# Side-chain swaps in a minibinder against prefoldin subunit 1

Target, prefoldin subunit 1 (Amniota): ICLTSLFFVTCRFILQSKGVIHNQLLEKQKIAEEKIKELEQRKSYLERSVKDAEDNIREMLMARRAQ

Starting binder: FAPALRAAARLGDPRTVASLLRIALRAIVAELTEAIETAKRPLERGEDPVEPVDRVIEKVDRAEEGIERGLRSVIRAILRA

Modelled complex:
Amino acid sequence: ICLTSLFFVTCRFILQSKGVIHNQLLEKQKIAEEKIKELEQRKSYLERSVKDAEDNIREMLMARRAQ
Amino acid sequence: FAPALRAAARLGDPRTVASLLRIALRAIVAELTEAIETAKRPLERGEDPVEPVDRVIEKVDRAEEGIERGLRSVIRAILRA
């Protein structure tokens, strides 16, 4: 009876420990997904900024030739 | 990348500088695209994603700074010419 009760407590402890580790991994994955979405937005902003900068530089070069 | 671009601007051909800048900037954006996709792999596999994502954050931080400095340097050089 004591051995049976100790076995169930030990099994629950093992299961609870695996559940805690799995939840910590899920939290890291959720945070990482949010960071990746932010990084994609930052990259898209950089792409747009690069295209706008290329156009502005081209316009400056054309204006300086006209002078 | 920024030191090379500044050196080219000092040599004084604005069209060459603009062409080099366009090539460098597009390469940086392409590298960021690939880095972000690579960081998604651990998430797809259910693996720990922290270190791969942190590496991409550092790459984006550096790219933002390098692009800003490179653009500022090229614009300054064009206005001086």

All structures and binding effects described here are computed predictions, and none has been measured.

## Variant 1: p.Arg15Val/p.Arg26His/p.Leu32Met

In the starting binder, the first parent, Arg26 forms a salt bridge with target Glu54, Leu32 rests against target Lys43, and Arg15 has no stable partner. The variant is predicted to be deleterious.

Binder His26 hydrogen-bonds to target Glu54, and Met32 adds a contact with target Leu46. Trading a charge pair for a hydrogen bond may cost more than the methionine recovers.

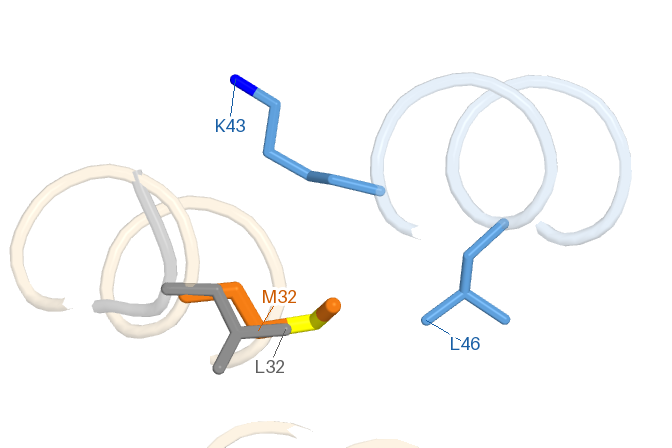
The p.Leu32Met swap beside target Lys43 and Leu46, with the old side chain gray, the new one orange and target residues blue. Each close-up shows one of several predicted models, with close polar atoms joined by dashes; the description keeps to bonds found in a majority of the models.

## Variant 2: p.Lys40Asp/p.Gly46Ala/p.Glu47Arg/p.Ile78Val

Binder Lys40 touches target Ile36 and pairs with target Glu40. The binder's loop backbone at Gly46 and Glu47 hydrogen-bonds to target Gln29, while Ile78 meets target Leu61 and Arg64. By the score, this variant is far inferior.

No reliable binding pose emerges. One plausible cause is that Asp40 would put a negative charge opposite target Glu40.

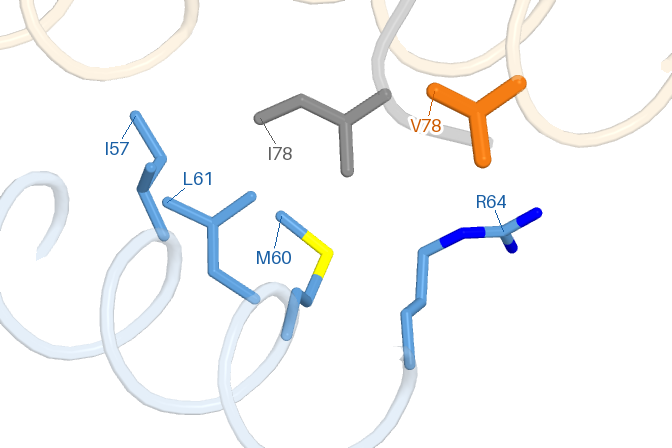
The p.Ile78Val swap, overlaid on the parent's pose, with target Ile57, Met60, Leu61 and Arg64.

## Variant 3: p.Pro14Tyr/p.Val60Tyr/p.Asp61Ala

Binder Pro14 sits against target Leu61, Val60 contacts target Leu39 and Arg42, and Asp61 pairs with that arginine. These swaps are predicted to be strongly deleterious.

The binder cannot be placed with confidence. Two bulky tyrosines may crowd the interface just as Ala61 removes a salt bridge.

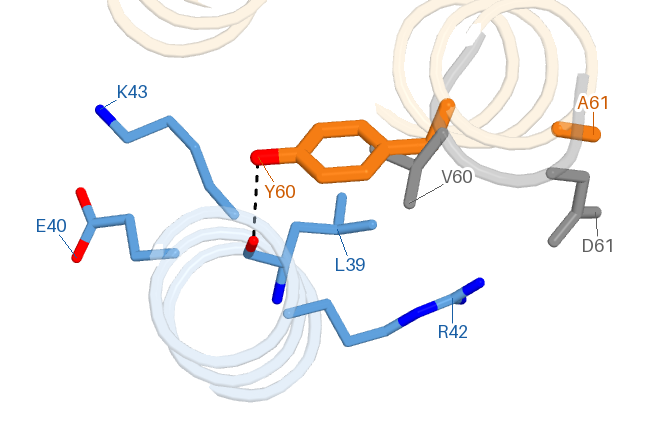
The p.Val60Tyr/p.Asp61Ala swaps near target Leu39, Glu40, Arg42 and Lys43.

## Variant 4: p.Pro14Phe/p.Ala39Glu/p.Gly46Tyr/p.Glu64Ser

Binder Pro14 meets target Leu61, Ala39 grazes target Ile36, Gly46 bonds to target Gln29, and Glu64 pairs with target Arg42 while touching target Leu46. The result is far inferior by the score.

With the pose uncertain, reasons are guesses: Ser64 gives up a charge pair, and Glu39 would bring charge to a hydrophobic spot.

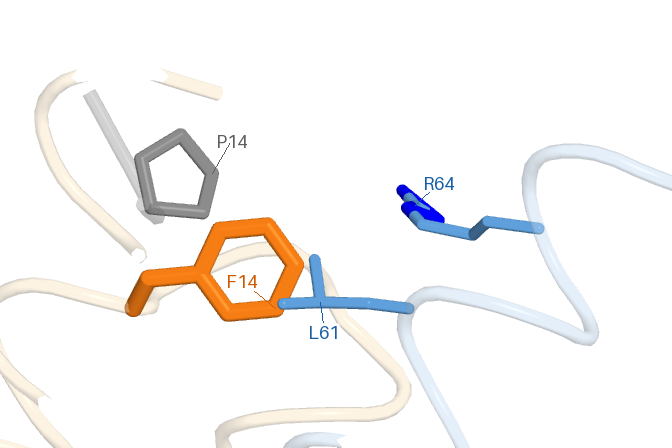
The p.Pro14Phe swap with target Leu61 and Arg64.

## Variant 5: p.Arg26Val/p.Glu47Gln/p.Val56Asn/p.Leu79Lys

Binder Arg26 pairs with target Glu54, and Val56 leans on target Leu39. The backbones of binder Glu47 and Leu79 bond to target Gln29 and Arg64, respectively. The combination is predicted to be severely deleterious.

It yields no trustworthy complex. Losing a salt bridge while making two hydrophobic side chains polar could explain that.

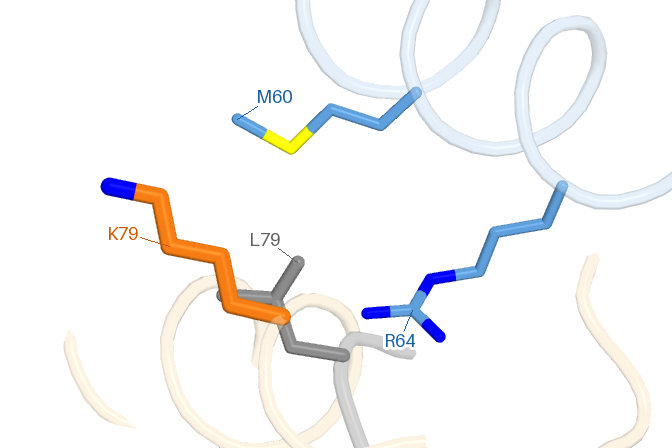
The p.Leu79Lys swap beside target Met60 and Arg64.

## Variant 6: p.Val29Ile/p.Val60Ala/p.Ala63Ile

Binder Val29 touches target Glu47, Val60 meets target Leu39 and Arg42, and Ala63 makes no lasting contact. This variant is superior by the score and becomes the parent.

Binder Ile29 stays against target Glu47, Ala60 only brushes its old partners, and Ile63 just reaches target Leu46. Binder Asp54 also gains a salt bridge with target Lys35. Redistributing bulk may let the helices seat better, though no single swap can be credited.

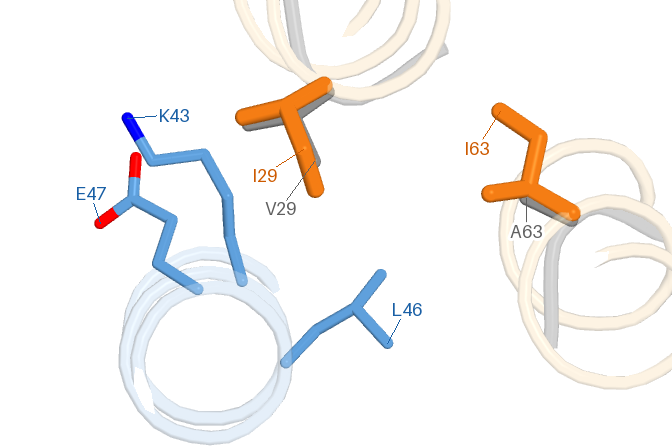
The p.Val29Ile/p.Ala63Ile swaps with target Lys43, Leu46 and Glu47.

## Variant 7: p.Pro14Lys/p.Leu43Ile/p.Pro49Arg

Binder Pro14 contacts target Leu61 and Arg65, Leu43 covers target Gln29, Ala32 and Glu33, and Pro49 nestles against target Lys28, Gln29 and Ala32. Replacing them is predicted to be strongly deleterious.

No dependable pose is found. Both new positive charges would land near basic target residues, so repulsion is a reasonable suspect.

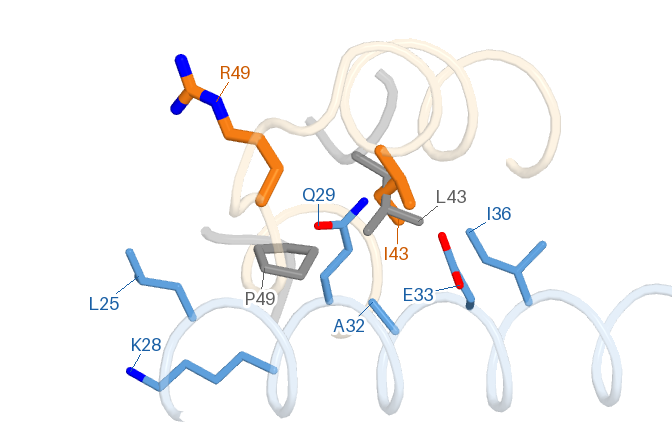
The p.Leu43Ile/p.Pro49Arg swaps near target Lys28, Gln29, Ala32 and Glu33.

## Variant 8: p.Val17Ala/p.Arg22Ser/p.Leu25Ala

Binder Val17 touches target Leu61, Arg22 lies near the like-charged target Arg58, and Leu25 rests on target Val50 and Glu54. Shortening all three is predicted to be beneficial, giving a new parent.

Binder Ser22 hydrogen-bonds to target Glu54, Ala25 still meets target Val50, and Ala17 loses contact. Exchanging repulsion for a hydrogen bond may outweigh the lost packing.

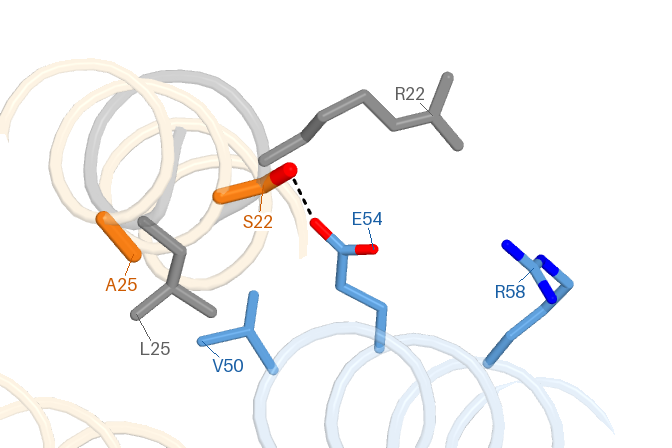
The p.Arg22Ser/p.Leu25Ala swaps with target Val50, Glu54 and Arg58.

## Variant 9: p.Ile29Val/p.Lys40Asn/p.Ile78Leu

Binder Ile29 now spans target Leu46, Glu47 and Val50, Lys40 pairs with target Glu40, and Ile78 lies against target Ile57, Met60 and Leu61. The variant is far inferior by the score.

Binder Leu78 keeps the same partners, but Val29 loses target Val50, and Asn40 retains target Ile36 without the salt bridge. Those two losses are the likelier causes.

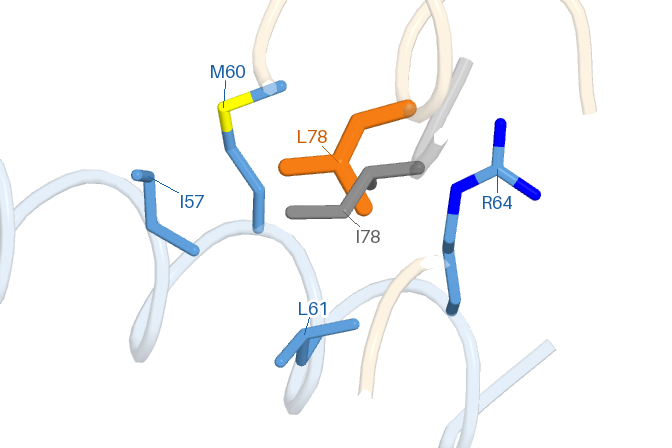
The p.Ile78Leu swap among target Ile57, Met60, Leu61 and Arg64.

## Variant 10: p.Ser22Glu/p.Ala25Arg/p.Glu47Gln

Binder Ser22 bonds to target Glu54, Ala25 touches target Val50, and the Glu47 backbone bonds to target Gln29. Together the swaps are predicted to be deleterious.

Salt bridges appear from binder Glu22 to target Arg58 and from Arg25 to target Glu54. However, Glu22 also sits near that glutamate, binder Arg26 loses its bridge to it, and Gln47 drops the loop hydrogen bond. The new pairs seem not to repay what they displace.

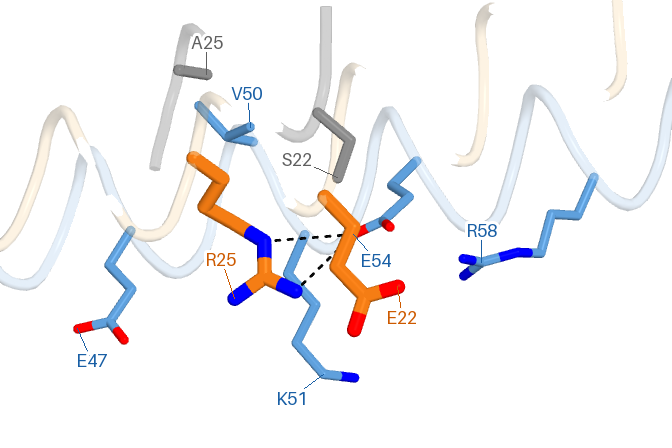
The p.Ser22Glu/p.Ala25Arg swaps near target Val50, Lys51, Glu54 and Arg58.

## Variant 11: p.Ala25Gly/p.Lys40Gln/p.Asp48Leu/p.Pro49Ser

Binder Lys40 and Asp48 pair with target Glu40 and Lys28, respectively. Ala25 meets target Val50, and Pro49 fits against target Lys28, Gln29 and Ala32. The effect is predicted to be severely deleterious.

The complex is unresolved. Two charge pairs are removed, and glycine and serine probably loosen the binder's backbone.

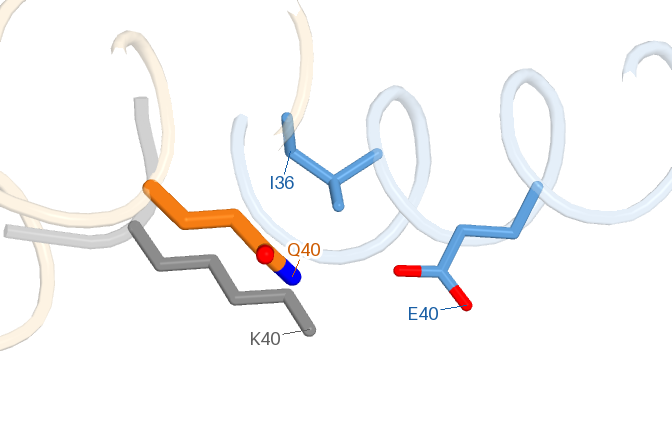
The p.Lys40Gln swap beside target Ile36 and Glu40.

## Variant 12: p.Leu32His/p.Ile36Leu/p.Pro49Phe/p.Ile57Val

Binder Leu32 and Ile36 share target Lys43, with Ile36 also covering target Leu39 and Glu40. Pro49 sits by target Gln29, and Ile57 meets target Lys35 and Leu39. By the score, the variant is far inferior.

No convincing pose results. Phenylalanine may be too large for the proline's niche, and the other swaps could disturb central packing.

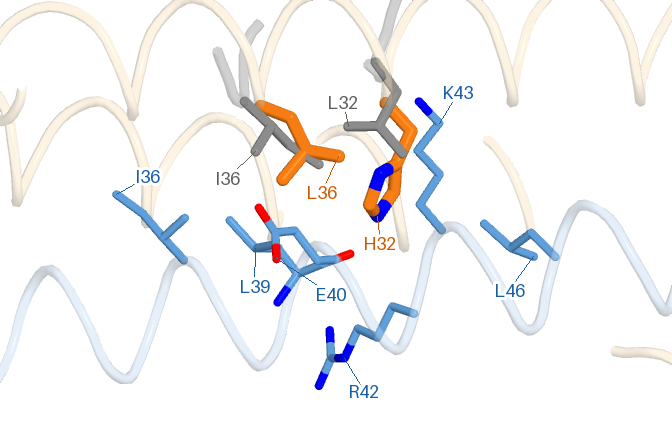
The p.Leu32His/p.Ile36Leu swaps near target Leu39, Glu40, Lys43 and Leu46.

## Variant 13: p.Arg15Tyr/p.Leu43Tyr/p.Val53Ile/p.Ile57Val

Binder Arg15 lies near target Arg65, and Leu43 covers target Gln29, Ala32 and Glu33. Binder Val53 and Ile57 share target Lys35 and touch target Ile36 and Leu39, respectively. This set is inferior by the score.

Binder Tyr15 and Tyr43 gain hydrogen bonds to target Arg65 and Glu33, and Ile53 takes over target Ala32 from position 43. Binder Val57 loses target Lys35. These mixed changes do not clearly explain the result.

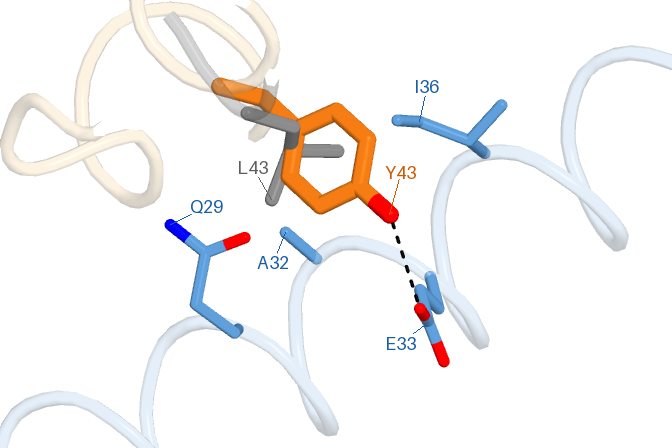
The p.Leu43Tyr swap with target Gln29, Ala32, Glu33 and Ile36.

## Variant 14: p.Glu37Arg/p.Lys40Trp/p.Gly46Leu

Binder Glu37 sits near the like-charged target Glu40, Lys40 pairs with that glutamate, and Gly46 bonds to target Gln29. The variant is predicted to be strongly deleterious.

Binder Arg37 finds no partner. Trp40 lies against target Glu33 and Ile36 but offers target Glu40 only a hydrogen bond, and Leu46 loses the backbone bond. Relieving repulsion apparently cannot offset the lost charge pair and altered loop.

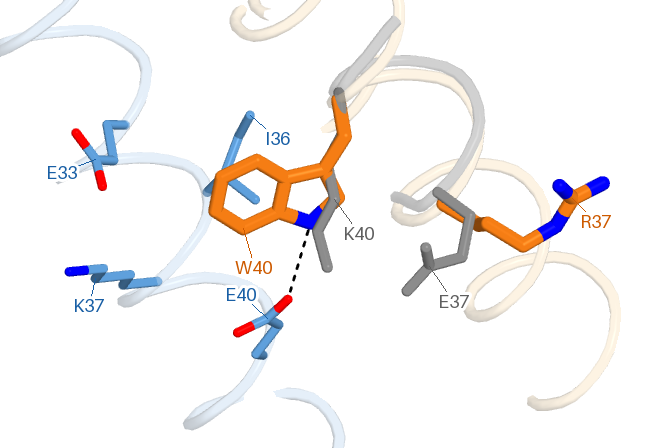
The p.Glu37Arg/p.Lys40Trp swaps near target Glu33, Ile36, Lys37 and Glu40.

## Variant 15: p.Leu32Ile/p.Leu43Val/p.Ala81Gly

Binder Leu32 touches target Lys43, Leu43 covers target Gln29, Ala32 and Glu33, and the Ala81 backbone bonds to target Arg64. The outcome is far inferior by the score.

Binder Gly81 keeps its bond, but Ile32 loses contact and Val43 holds only target Glu33. Side chains that branch next to the backbone seem to lack leucine's reach here.

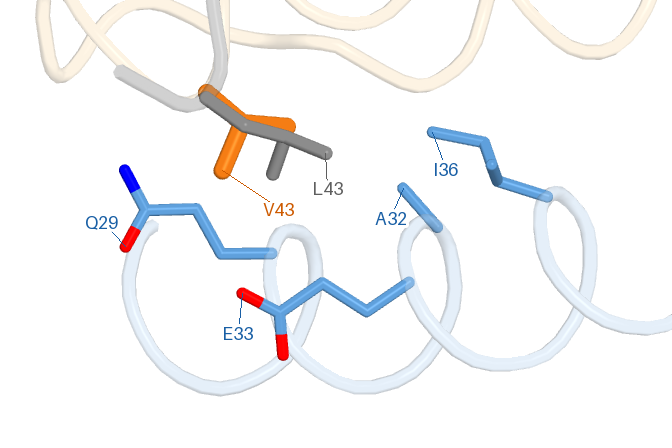
The p.Leu43Val swap beside target Gln29, Ala32, Glu33 and Ile36.

## Variant 16: p.Leu21Trp/p.Ile57Thr/p.Leu71Arg/p.Ala81Gln

Binder Leu21 grazes target Ile57, while the binder's own Ile57 meets target Lys35 and Leu39. Leu71 rests on target Ala53, and Ala81 bonds to target Arg64. These swaps are predicted to be beneficial and are carried forward.

Binder Trp21 spreads across target Val50, Ala53 and Ile57. Binder Arg71 and Gln81 preserve the old contacts, while Thr57 makes only light ones. Covering a hydrophobic patch with the large ring is the likeliest gain, although that swap is not tested alone.

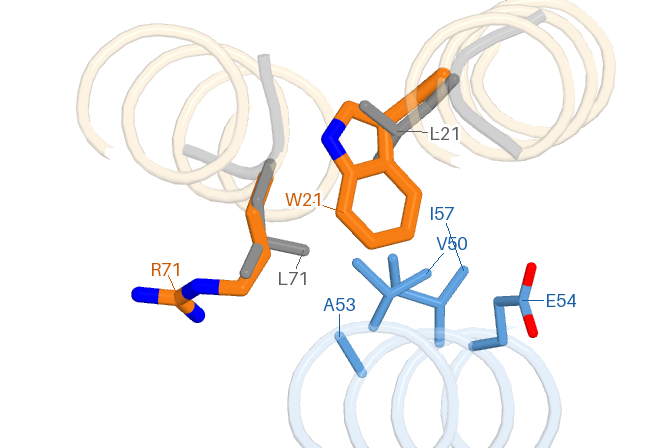
The p.Leu21Trp/p.Leu71Arg swaps with target Val50, Ala53, Glu54 and Ile57.

## Variant 17: p.Ile29Val/p.Ile36Val/p.Ala39Ile

Binder Ile29 spans target Leu46, Glu47 and Val50, while binder Ile36 covers target Leu39, Glu40 and Lys43. Ala39 skims target Ile36. The variant is inferior by the score.

Binder Ile39 now presses on target Ile36, but Val29 trades target Val50 for target Lys43, and Val36 makes only glancing contacts. Binder Thr33 and Asp54 also lose their polar links. The shorter valines probably leave the center underpacked.

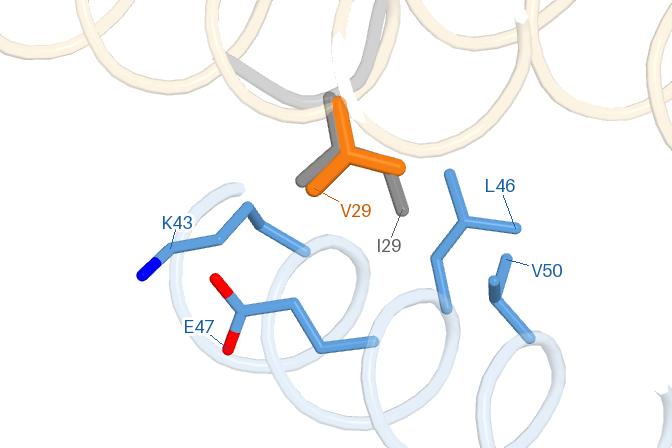
The p.Ile29Val swap near target Lys43, Leu46, Glu47 and Val50.

## Variant 18: p.Asp48Gln/p.Ile63Val/p.Glu64Lys/p.Val74Phe

Binder Asp48 and Glu64 pair with target Lys28 and Arg42, respectively. Ile63 brushes target Leu46, and Val74 touches target Ile57. The combination is predicted to be strongly deleterious.

Binder Gln48 hydrogen-bonds to target Gln29, and Val63 and Phe74 keep the old partners. Both salt bridges disappear, which probably explains much of the drop.

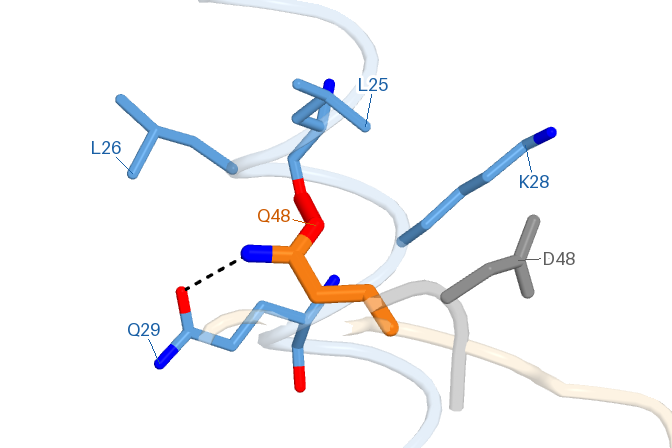
The p.Asp48Gln swap with target Leu25, Leu26, Lys28 and Gln29.

## The resulting design and what the target wants

Variant 16 is the best overall and far superior to the start by the score. It combines the swaps of variants 6, 8 and 16.

Final binder: FAPALRAAARLGDPRTAASLWSIAARAIIAELTEAIETAKRPLERGEDPVEPVDRVTEKADRIEEGIERGRRSVIRAILRQ

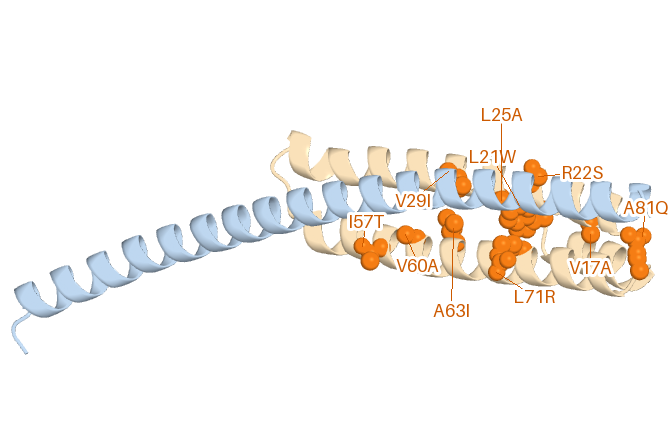
The final complex, with the target pale blue, the binder pale orange and side chains that differ from the start as orange spheres.

Because swaps always come in groups, the preferences at single positions are inferences. The predictions favor well-fitted hydrophobic coverage along the target helix. Binder Leu43 and Pro49 surround target Ala32; binder Ile29, Leu32 and Ile36 cover the target from Leu39 to Val50; and binder Trp21 shields target Val50, Ala53 and Ile57. Binder Pro14 and Ile78 continue the strip to target Leu61. Small residues appear to suit binder positions 22 and 25.

The predictions also favor complementary charges beside that strip: binder Asp48 with target Lys28, Asp54 with target Lys35, Lys40 with target Glu40, Asp61 and Glu64 with target Arg42, and Arg26 with target Glu54.

They disfavor breaking those pairs, shortening binder Ile29 or Ile36, and replacing binder Leu32 or Leu43, even conservatively. Every variant that alters binder Pro14, Lys40, Gly46 or Pro49 is far inferior by the score, so those residues are the safest to keep.